Engineer: The binder covers a surface of an endosialidase from Eubacteriales, made of strands and adjoining loops.

Target: MPVIEEIIRKNDDNSLSFGNYKLDKKTKVLDFLVDDSKYKAKSFREVTKLKKDGKLVYESIPGTVIHNFITNEHKTTFNIEGYANTQITLELTPKQTYEFKVDDEVVALIKATPTGKINLTIEATDDPKFIELNKK

Starting binder: NLSSDSVIEIIQFLESLGQSFVESKDYGKAKEIIKVLLRLYKELKKAGHYQANYIKRLIADYYQIIKADGGNYPELEKELKKYGVFEDD

Backbone model:
């Protein structure tokens, strides 16, 4: 899947796509408006990060591209590509248990921290992986 | 000269311990994990390893949990501020 050259875009299905890990220098979009929310996106080779109204949504180290990011009361889903073994942090519901799936296979049950953090490690490649975190 | 995968493995081990201590509210031991993470952060940052930024976020998250639950570690907080742990870059 292509990187998002403008760092962040809203798709026709209202999901978000973001990230350009091919950039050599950090690039930011500070005021990306979707409905009543303001997103800040940052991406380059070393990081991809998304915040919504000042709150963390997604961070990866190193950089990635994320396609069709959807999060709601029940689940968070997205496609990921990158170039390295990658550490990902999501901020979801504090202390909630999620079922973590990669390409429809259950990998683990993970409980979010008291601040809502879910930490994952994924071998990101240029072959997309479909990630799901389903509330249990 | 640590490889990226070796760095991730070390971080995962320390994260496993820190998560366990925070969940069990053993904040004395969680504080000791934060100190170890801070040392690793400084070494990786000096060496230019981008995984240092993941450690920075782990430290900040663990300290936030401790502080929200009434922990009081002013000397540790001062040291974390000194090394920019709470800065968003």
């Amino acid at each position: 899947m292509p990187v998002i050259e403008e760092i962040i875009r809203k798709n026709d299905d209202n999901s978000l796509s973001f990230g350009n890990y091919k950039l050599d220098k950090k690039t930011k979009v500070l005021d990306f408006l979707v409905d009543d929310s303001k997103y800040k996106a940052k991406s380059f080779r070393e990081v991809t990060k998304l915040k919504k109204d000042g709150k963390l949504v997604y961070e990866s180290i190193p950089g990635t591209v994320i396609h069709n990011f959807i999060t709601n009361e029940h689940k968070t889903t997205f496609n990921i590509e990158g170039y390295a073994n990658t550490q990902i942090t999501l901020e979801l519901t504090p202390k909630q248990t999620y079922e973590f799936k990669v390409d429809d296979e259950v990998v683990a049950l993970i409980k979010a921290t008291p601040t809502g953090k879910i930490n994952l490690t994924i071998e990101a490649t240029d072959d997309p992986k479909f990630i799901e975190l389903n509330k249990k | 000269n640590l490889s990226s995968d070796s760095v991730i493995e070390i971080i995962q081990f320390l994260e496993s311990l820190g998560q366990s201590f925070v969940e069990s509210k053993d904040y004395g031991k969680a504080k000791e994990i934060i100190k170890v993470l801070l040392r690793l952060y400084k070494e990786l940052k000096k060496a230019g390893h981008y995984q240092a930024n993941y450690i920075k976020r782990l430290i900040a998250d663990y300290y936030q949990i401790i502080k929200a639950d009434g922990g009081n570690y002013p000397e540790l907080e001062k040291e974390l501020k000194k090394y920019g742990v709470f800065e968003d870059d």

How do they meet?

Analyst: Every structure and outcome here is computed, not measured. The minibinder's helix 1 lies against target Asn85, Gln87, Asn119 and Thr121. Helix 3 runs from target Ile61 and Pro62 to Pro114 and Lys117, and an acidic tail meets target lysines.

Engineer: What do Y50I, R57N and I65V do in helix 3?

Analyst: They rank worse than the start, and the pose shifts. Binder position 50 leaves target Glu46, Ile61 and Pro62 for Gln87. Asn57 replaces arginine's salt bridge to target Glu59 with a hydrogen bond, and the shorter Val65 loses target Pro114 and Thr115.

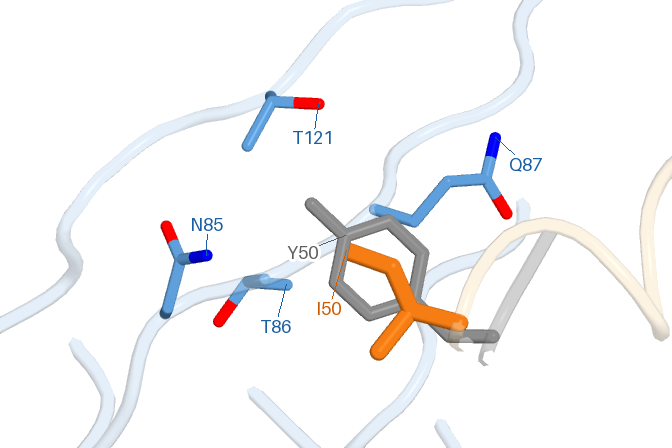
Y50I near target Asn85, Gln87 and Thr121, with the old binder overlaid on the new pose (old side chain gray, new orange, target blue). Only one of the repeated predictions is pictured each time, with dashes for its possible hydrogen bonds; the description keeps to bonds found in a majority of the models.

Engineer: And I8V in helix 1, with Y50F and D61N in helix 3?

Analyst: They rank far worse, with no reliable pose. Binder Ile8 had rested on target Asn85 and Gln87, and binder Asp61 had paired with target Lys117. Lost bulk or charge may matter, but the changes cannot be separated.

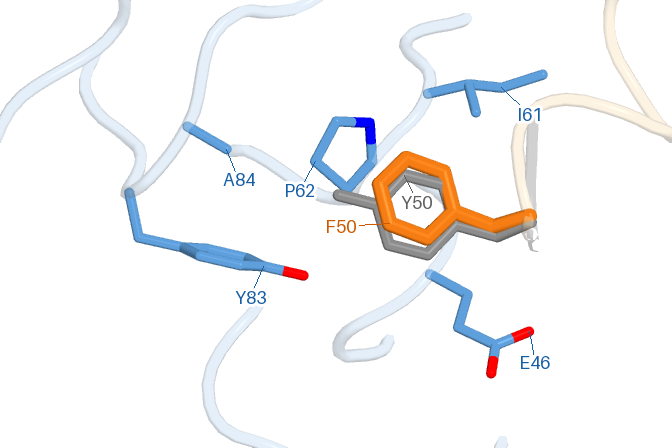
Y50F beside target Glu46, Ile61 and Pro62.

Engineer: What about Y54F alone, in helix 3?

Analyst: It is predicted to strengthen binding and becomes the running best. The ring still lies on target Gln87 and now also on Asn119. Removing the hydroxyl probably lets it settle better, although binder Arg57 loses its hydrogen bond to target Thr89.

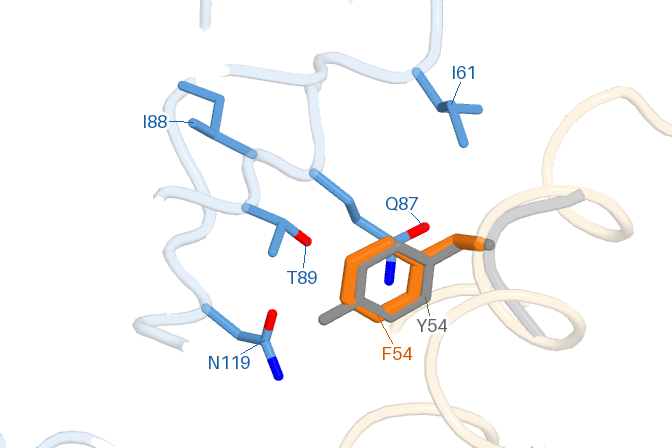
Y54F among target Ile61, Gln87 and Asn119.

Engineer: How do I11T and Q12E in helix 1 fare with Q64E in helix 3?

Analyst: They rank better and are carried forward. Binder position 11 still grazes target Gln87, Glu12 keeps the hydrogen bond to target Thr121, and Glu64 leaves target Thr115. These contacts don't explain the gain.

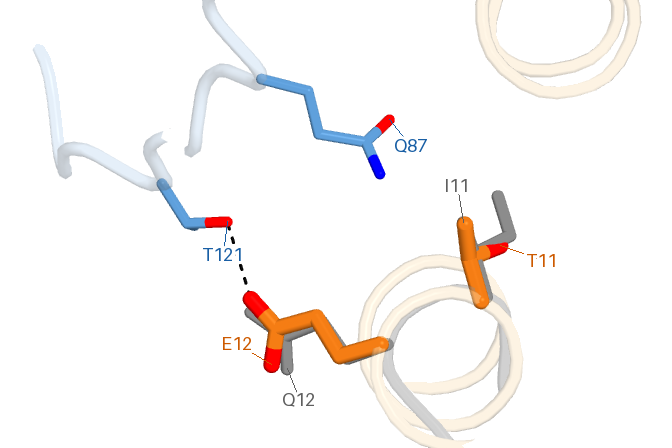
Q12E and I11T by target Gln87 and Thr121.

Engineer: Suppose the trial is E15T in helix 1, plus Q51E and D61K in helix 3.

Analyst: The predicted effect is strongly negative, and the binder docks differently. Its Thr15 loses glutamate's hydrogen bond to target Asn119, and its Glu51 has no lasting contact. Binder Lys61 bonds to target Gln87, abandoning Lys117, which would plausibly repel it.

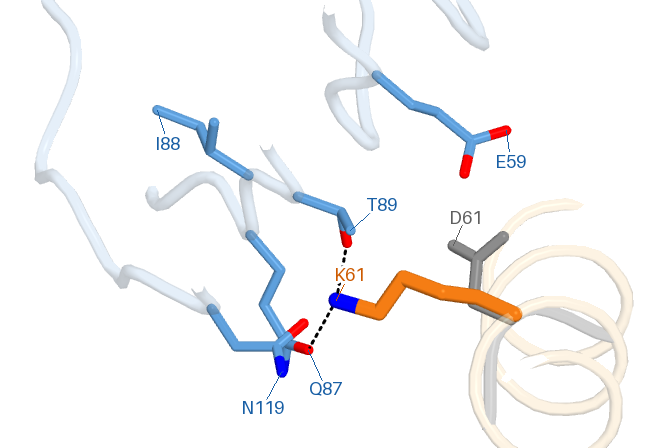
D61K near target Glu59, Gln87 and Asn119, with the old binder overlaid on the new pose.

Engineer: What of E15K with N53Q, F54L and D61E in helix 3?

Analyst: That set is far inferior by the score and has no dependable pose. It alters both binder residues touching target Asn119 and lengthens the acid facing target Lys117, so the cause is unclear.

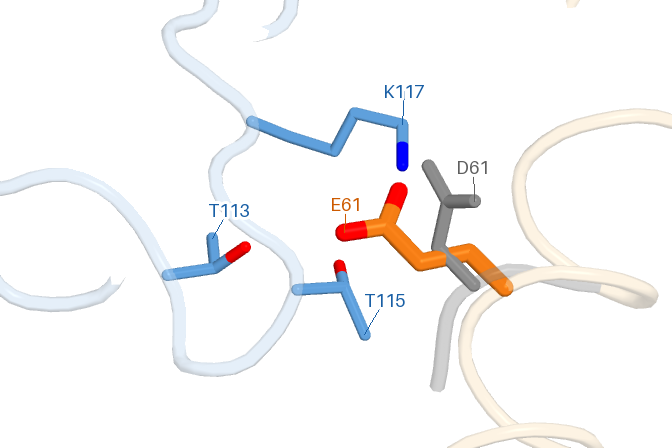
D61E beside target Thr113, Thr115 and Lys117.

Engineer: Do D5E and E12D in helix 1, with Q51N, make a difference?

Analyst: They are expected to hurt considerably. The binder's longer Glu5 loses a hydrogen bond to target Asn85, and its shorter Asp12 loses one to target Thr121. Position 51 stays marginal. Both acids keep their charge, which suggests that reach matters.

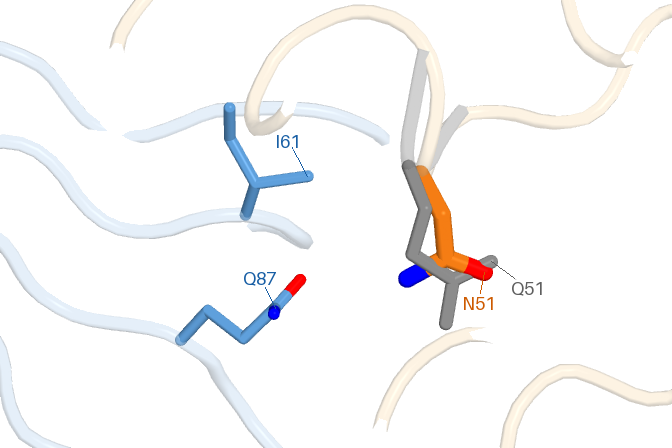
Q51N near target Ile61 and Gln87.

Engineer: How about D5S, I8T, E12N and F54Y?

Analyst: They rank far worse, and no pose is trustworthy. The helix 1 side chains facing target Asn85, Gln87 and Thr121 all shrink, perhaps too much, while the hydroxyl returns at binder position 54.

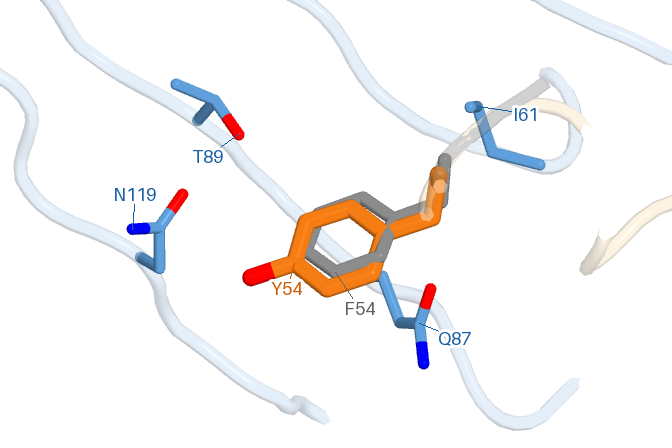
F54Y among target Ile61, Gln87 and Asn119.

Engineer: And Y50M, R57K and I65T, with D88V in the tail?

Analyst: They are predicted to weaken binding greatly. Binder Met50 retains only target Pro62. Lys57 keeps the salt bridge to target Glu59 but leaves Leu56 and Thr89, while Thr65 still touches target Pro114. Uncharged Val88 forfeits salt bridges to target Lys49 and Lys51. Several losses probably add up.

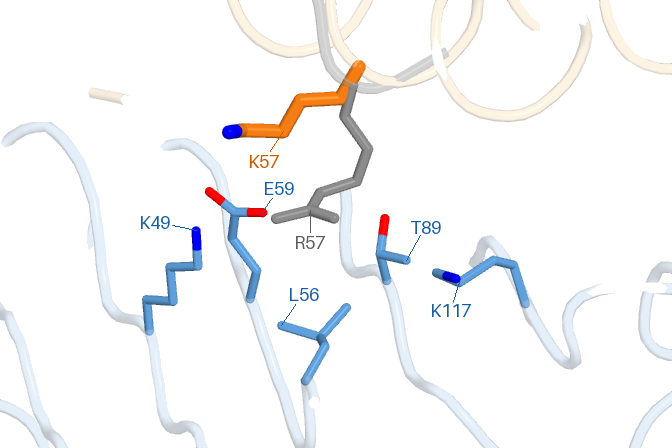
R57K near target Lys49, Glu59 and Thr89.

Engineer: What happens on reverting with T11I, E12Q and F54Y?

Analyst: The design ranks far worse. Binder positions 11 and 12 keep their contacts. Tyr54 gains a hydrogen bond to target Asn119, but binder Arg57 rearranges and stops resting against target Leu56 and Glu59. The result fits a preference for phenylalanine without isolating it.

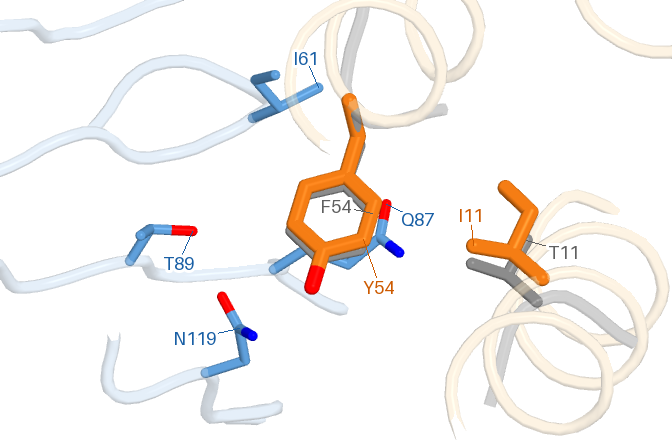
F54Y and T11I near target Ile61, Gln87 and Asn119.

Engineer: What does D5N do by itself?

Analyst: It ranks about level, so the running best stands. Binder Asn5 preserves the hydrogen bond to target Asn85, suggesting that this contact needs no charge.

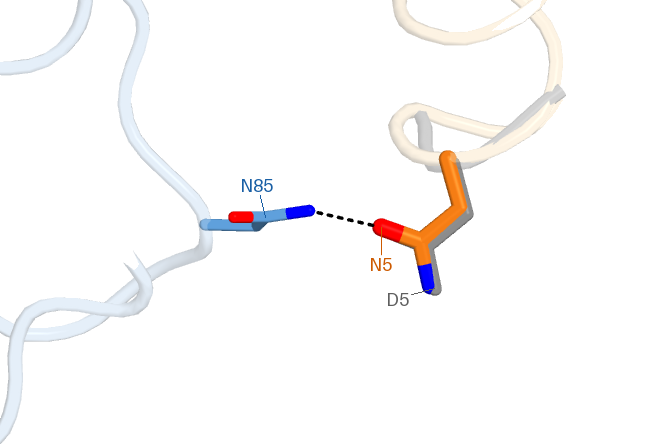
D5N beside target Asn85.

Engineer: And I8W?

Analyst: It is expected to hurt badly. Binder Trp8 spreads beyond target Asn85 and Gln87 onto Thr86 and Thr121, but binder Asp5 and Glu12 lose their hydrogen bonds. The bulky ring probably crowds its neighbours away from the strands.

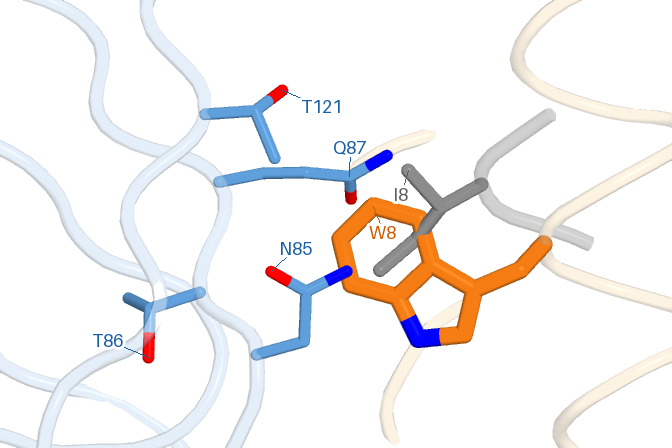
I8W against target Asn85, Thr86, Gln87 and Thr121.

Engineer: Where does Q19L in helix 1, with Y50E and F54Q, land?

Analyst: It is far inferior by the score, with no credible pose. Binder Gln19 had only brushed target Lys111 and Thr113. The other changes trade packed rings for polar groups, one an acid near target Glu46, which could explain the drop.

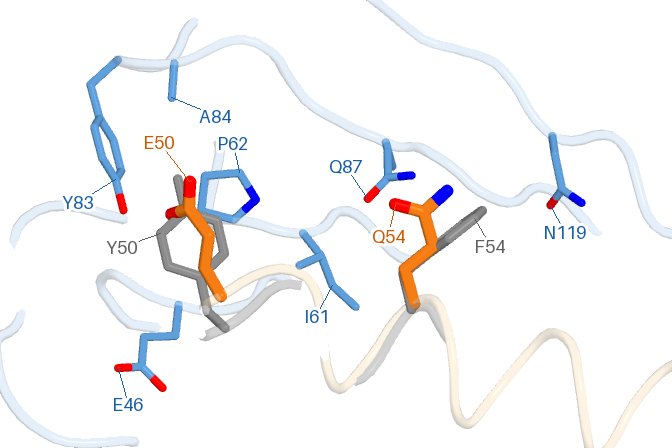
Y50E and F54Q, overlaid on the earlier pose, near target Glu46, Ile61 and Gln87.

Engineer: What about Y50I on its own?

Analyst: The predicted effect is neutral, and tyrosine stays. Binder Ile50 covers the same target Glu46, Ile61 and Pro62, so a ring seems dispensable. That points toward R57N, I65V or the combination in the first trial, though the background differed.

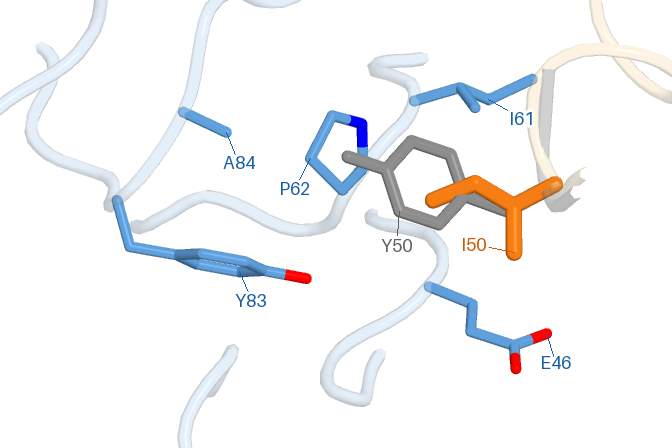
Y50I beside target Glu46, Ile61 and Pro62.

Engineer: How do E15I, D69N in helix 3 and D89I in the tail compare?

Analyst: They are superior by the score and give the new running best. Binder Ile15 lies against target Asn119 without the former hydrogen bond, and Asn69 stays clear of the target. Ile89 keeps a backbone bond to target Lys26, adds one to Lys42 and meets Val47, a suitable nonpolar partner. Elsewhere, binder Thr11 bonds to target Gln87 and binder Glu64 pairs with target Lys117. No single change can claim the gain.

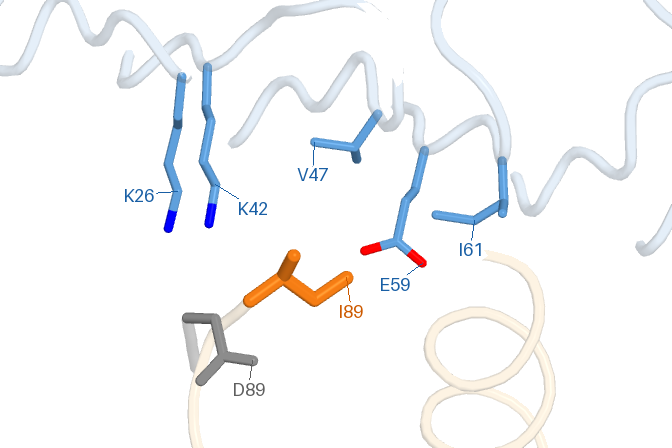
D89I near target Lys26, Lys42 and Val47.

Engineer: And D5N, S6E, Q19N and E23N, all in helix 1?

Analyst: They are expected to help and are kept. Binder Asn5 restores a hydrogen bond to target Asn85, which binder Ser4 and Tyr50 now also engage. Glu6 makes no steady contact, Asn19 skims target Lys111 and Thr113, and Asn23 touches target Lys111 without glutamate's salt bridge. Better anchoring at Asn85 may outweigh that loss and the loss of binder Asp61's salt bridge, though D5N alone was neutral earlier.

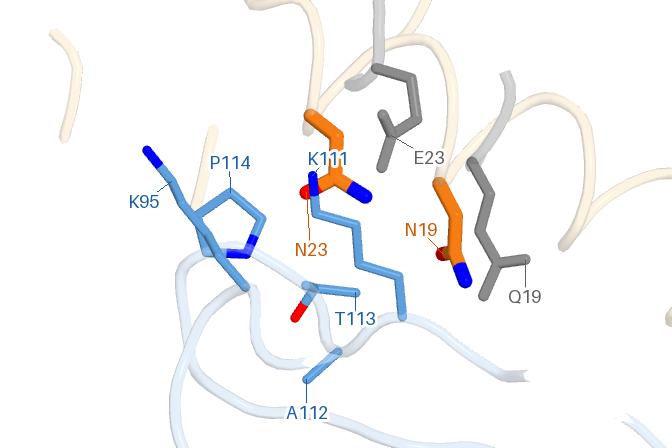
E23N and Q19N near target Lys111 and Thr113.

Engineer: Which design is best overall?

Analyst: That last one, which ranks far better than the start and has a confidently predicted interface. It carries D5N, S6E, I11T, Q12E, E15I, Q19N, E23N, Y54F, Q64E, D69N and D89I.

Final binder: NLSSNEVIEITEFLISLGNSFVNSKDYGKAKEIIKVLLRLYKELKKAGHYQANFIKRLIADYYEIIKANGGNYPELEKELKKYGVFEDI

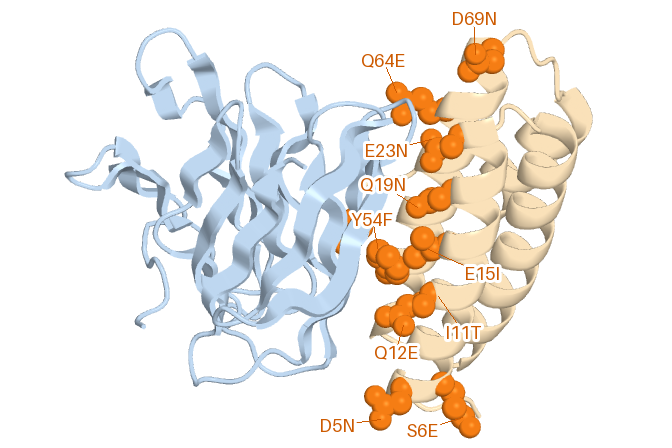
The whole final complex, target pale blue and binder pale orange, with side chains that differ from the start as orange spheres.

Engineer: What does this target want from a binder?

Analyst: On helix 1, the predictions favor Asn or Asp at 5 for target Asn85, a medium nonpolar Ile8, and enough reach at 12 to bond to target Thr121. On helix 3, they favor Tyr or Ile at 50 by target Pro62, and Phe54 over target Gln87 and Asn119, the one gain traced to a single change.

With support only from grouped changes, they also favor binder Ile15 on target Asn119, Arg57 opposite target Glu59, Ile65 on target Pro114 and Ile89 on target Val47. The binder's Asp61 and Glu64 face target Lys117, and its Asp88 faces target Lys42 and Lys49.

The predictions argue against tryptophan at binder position 8 and, less firmly, against shortening 12, making 50 acidic, adding polarity at 54 or putting a positive charge at 61.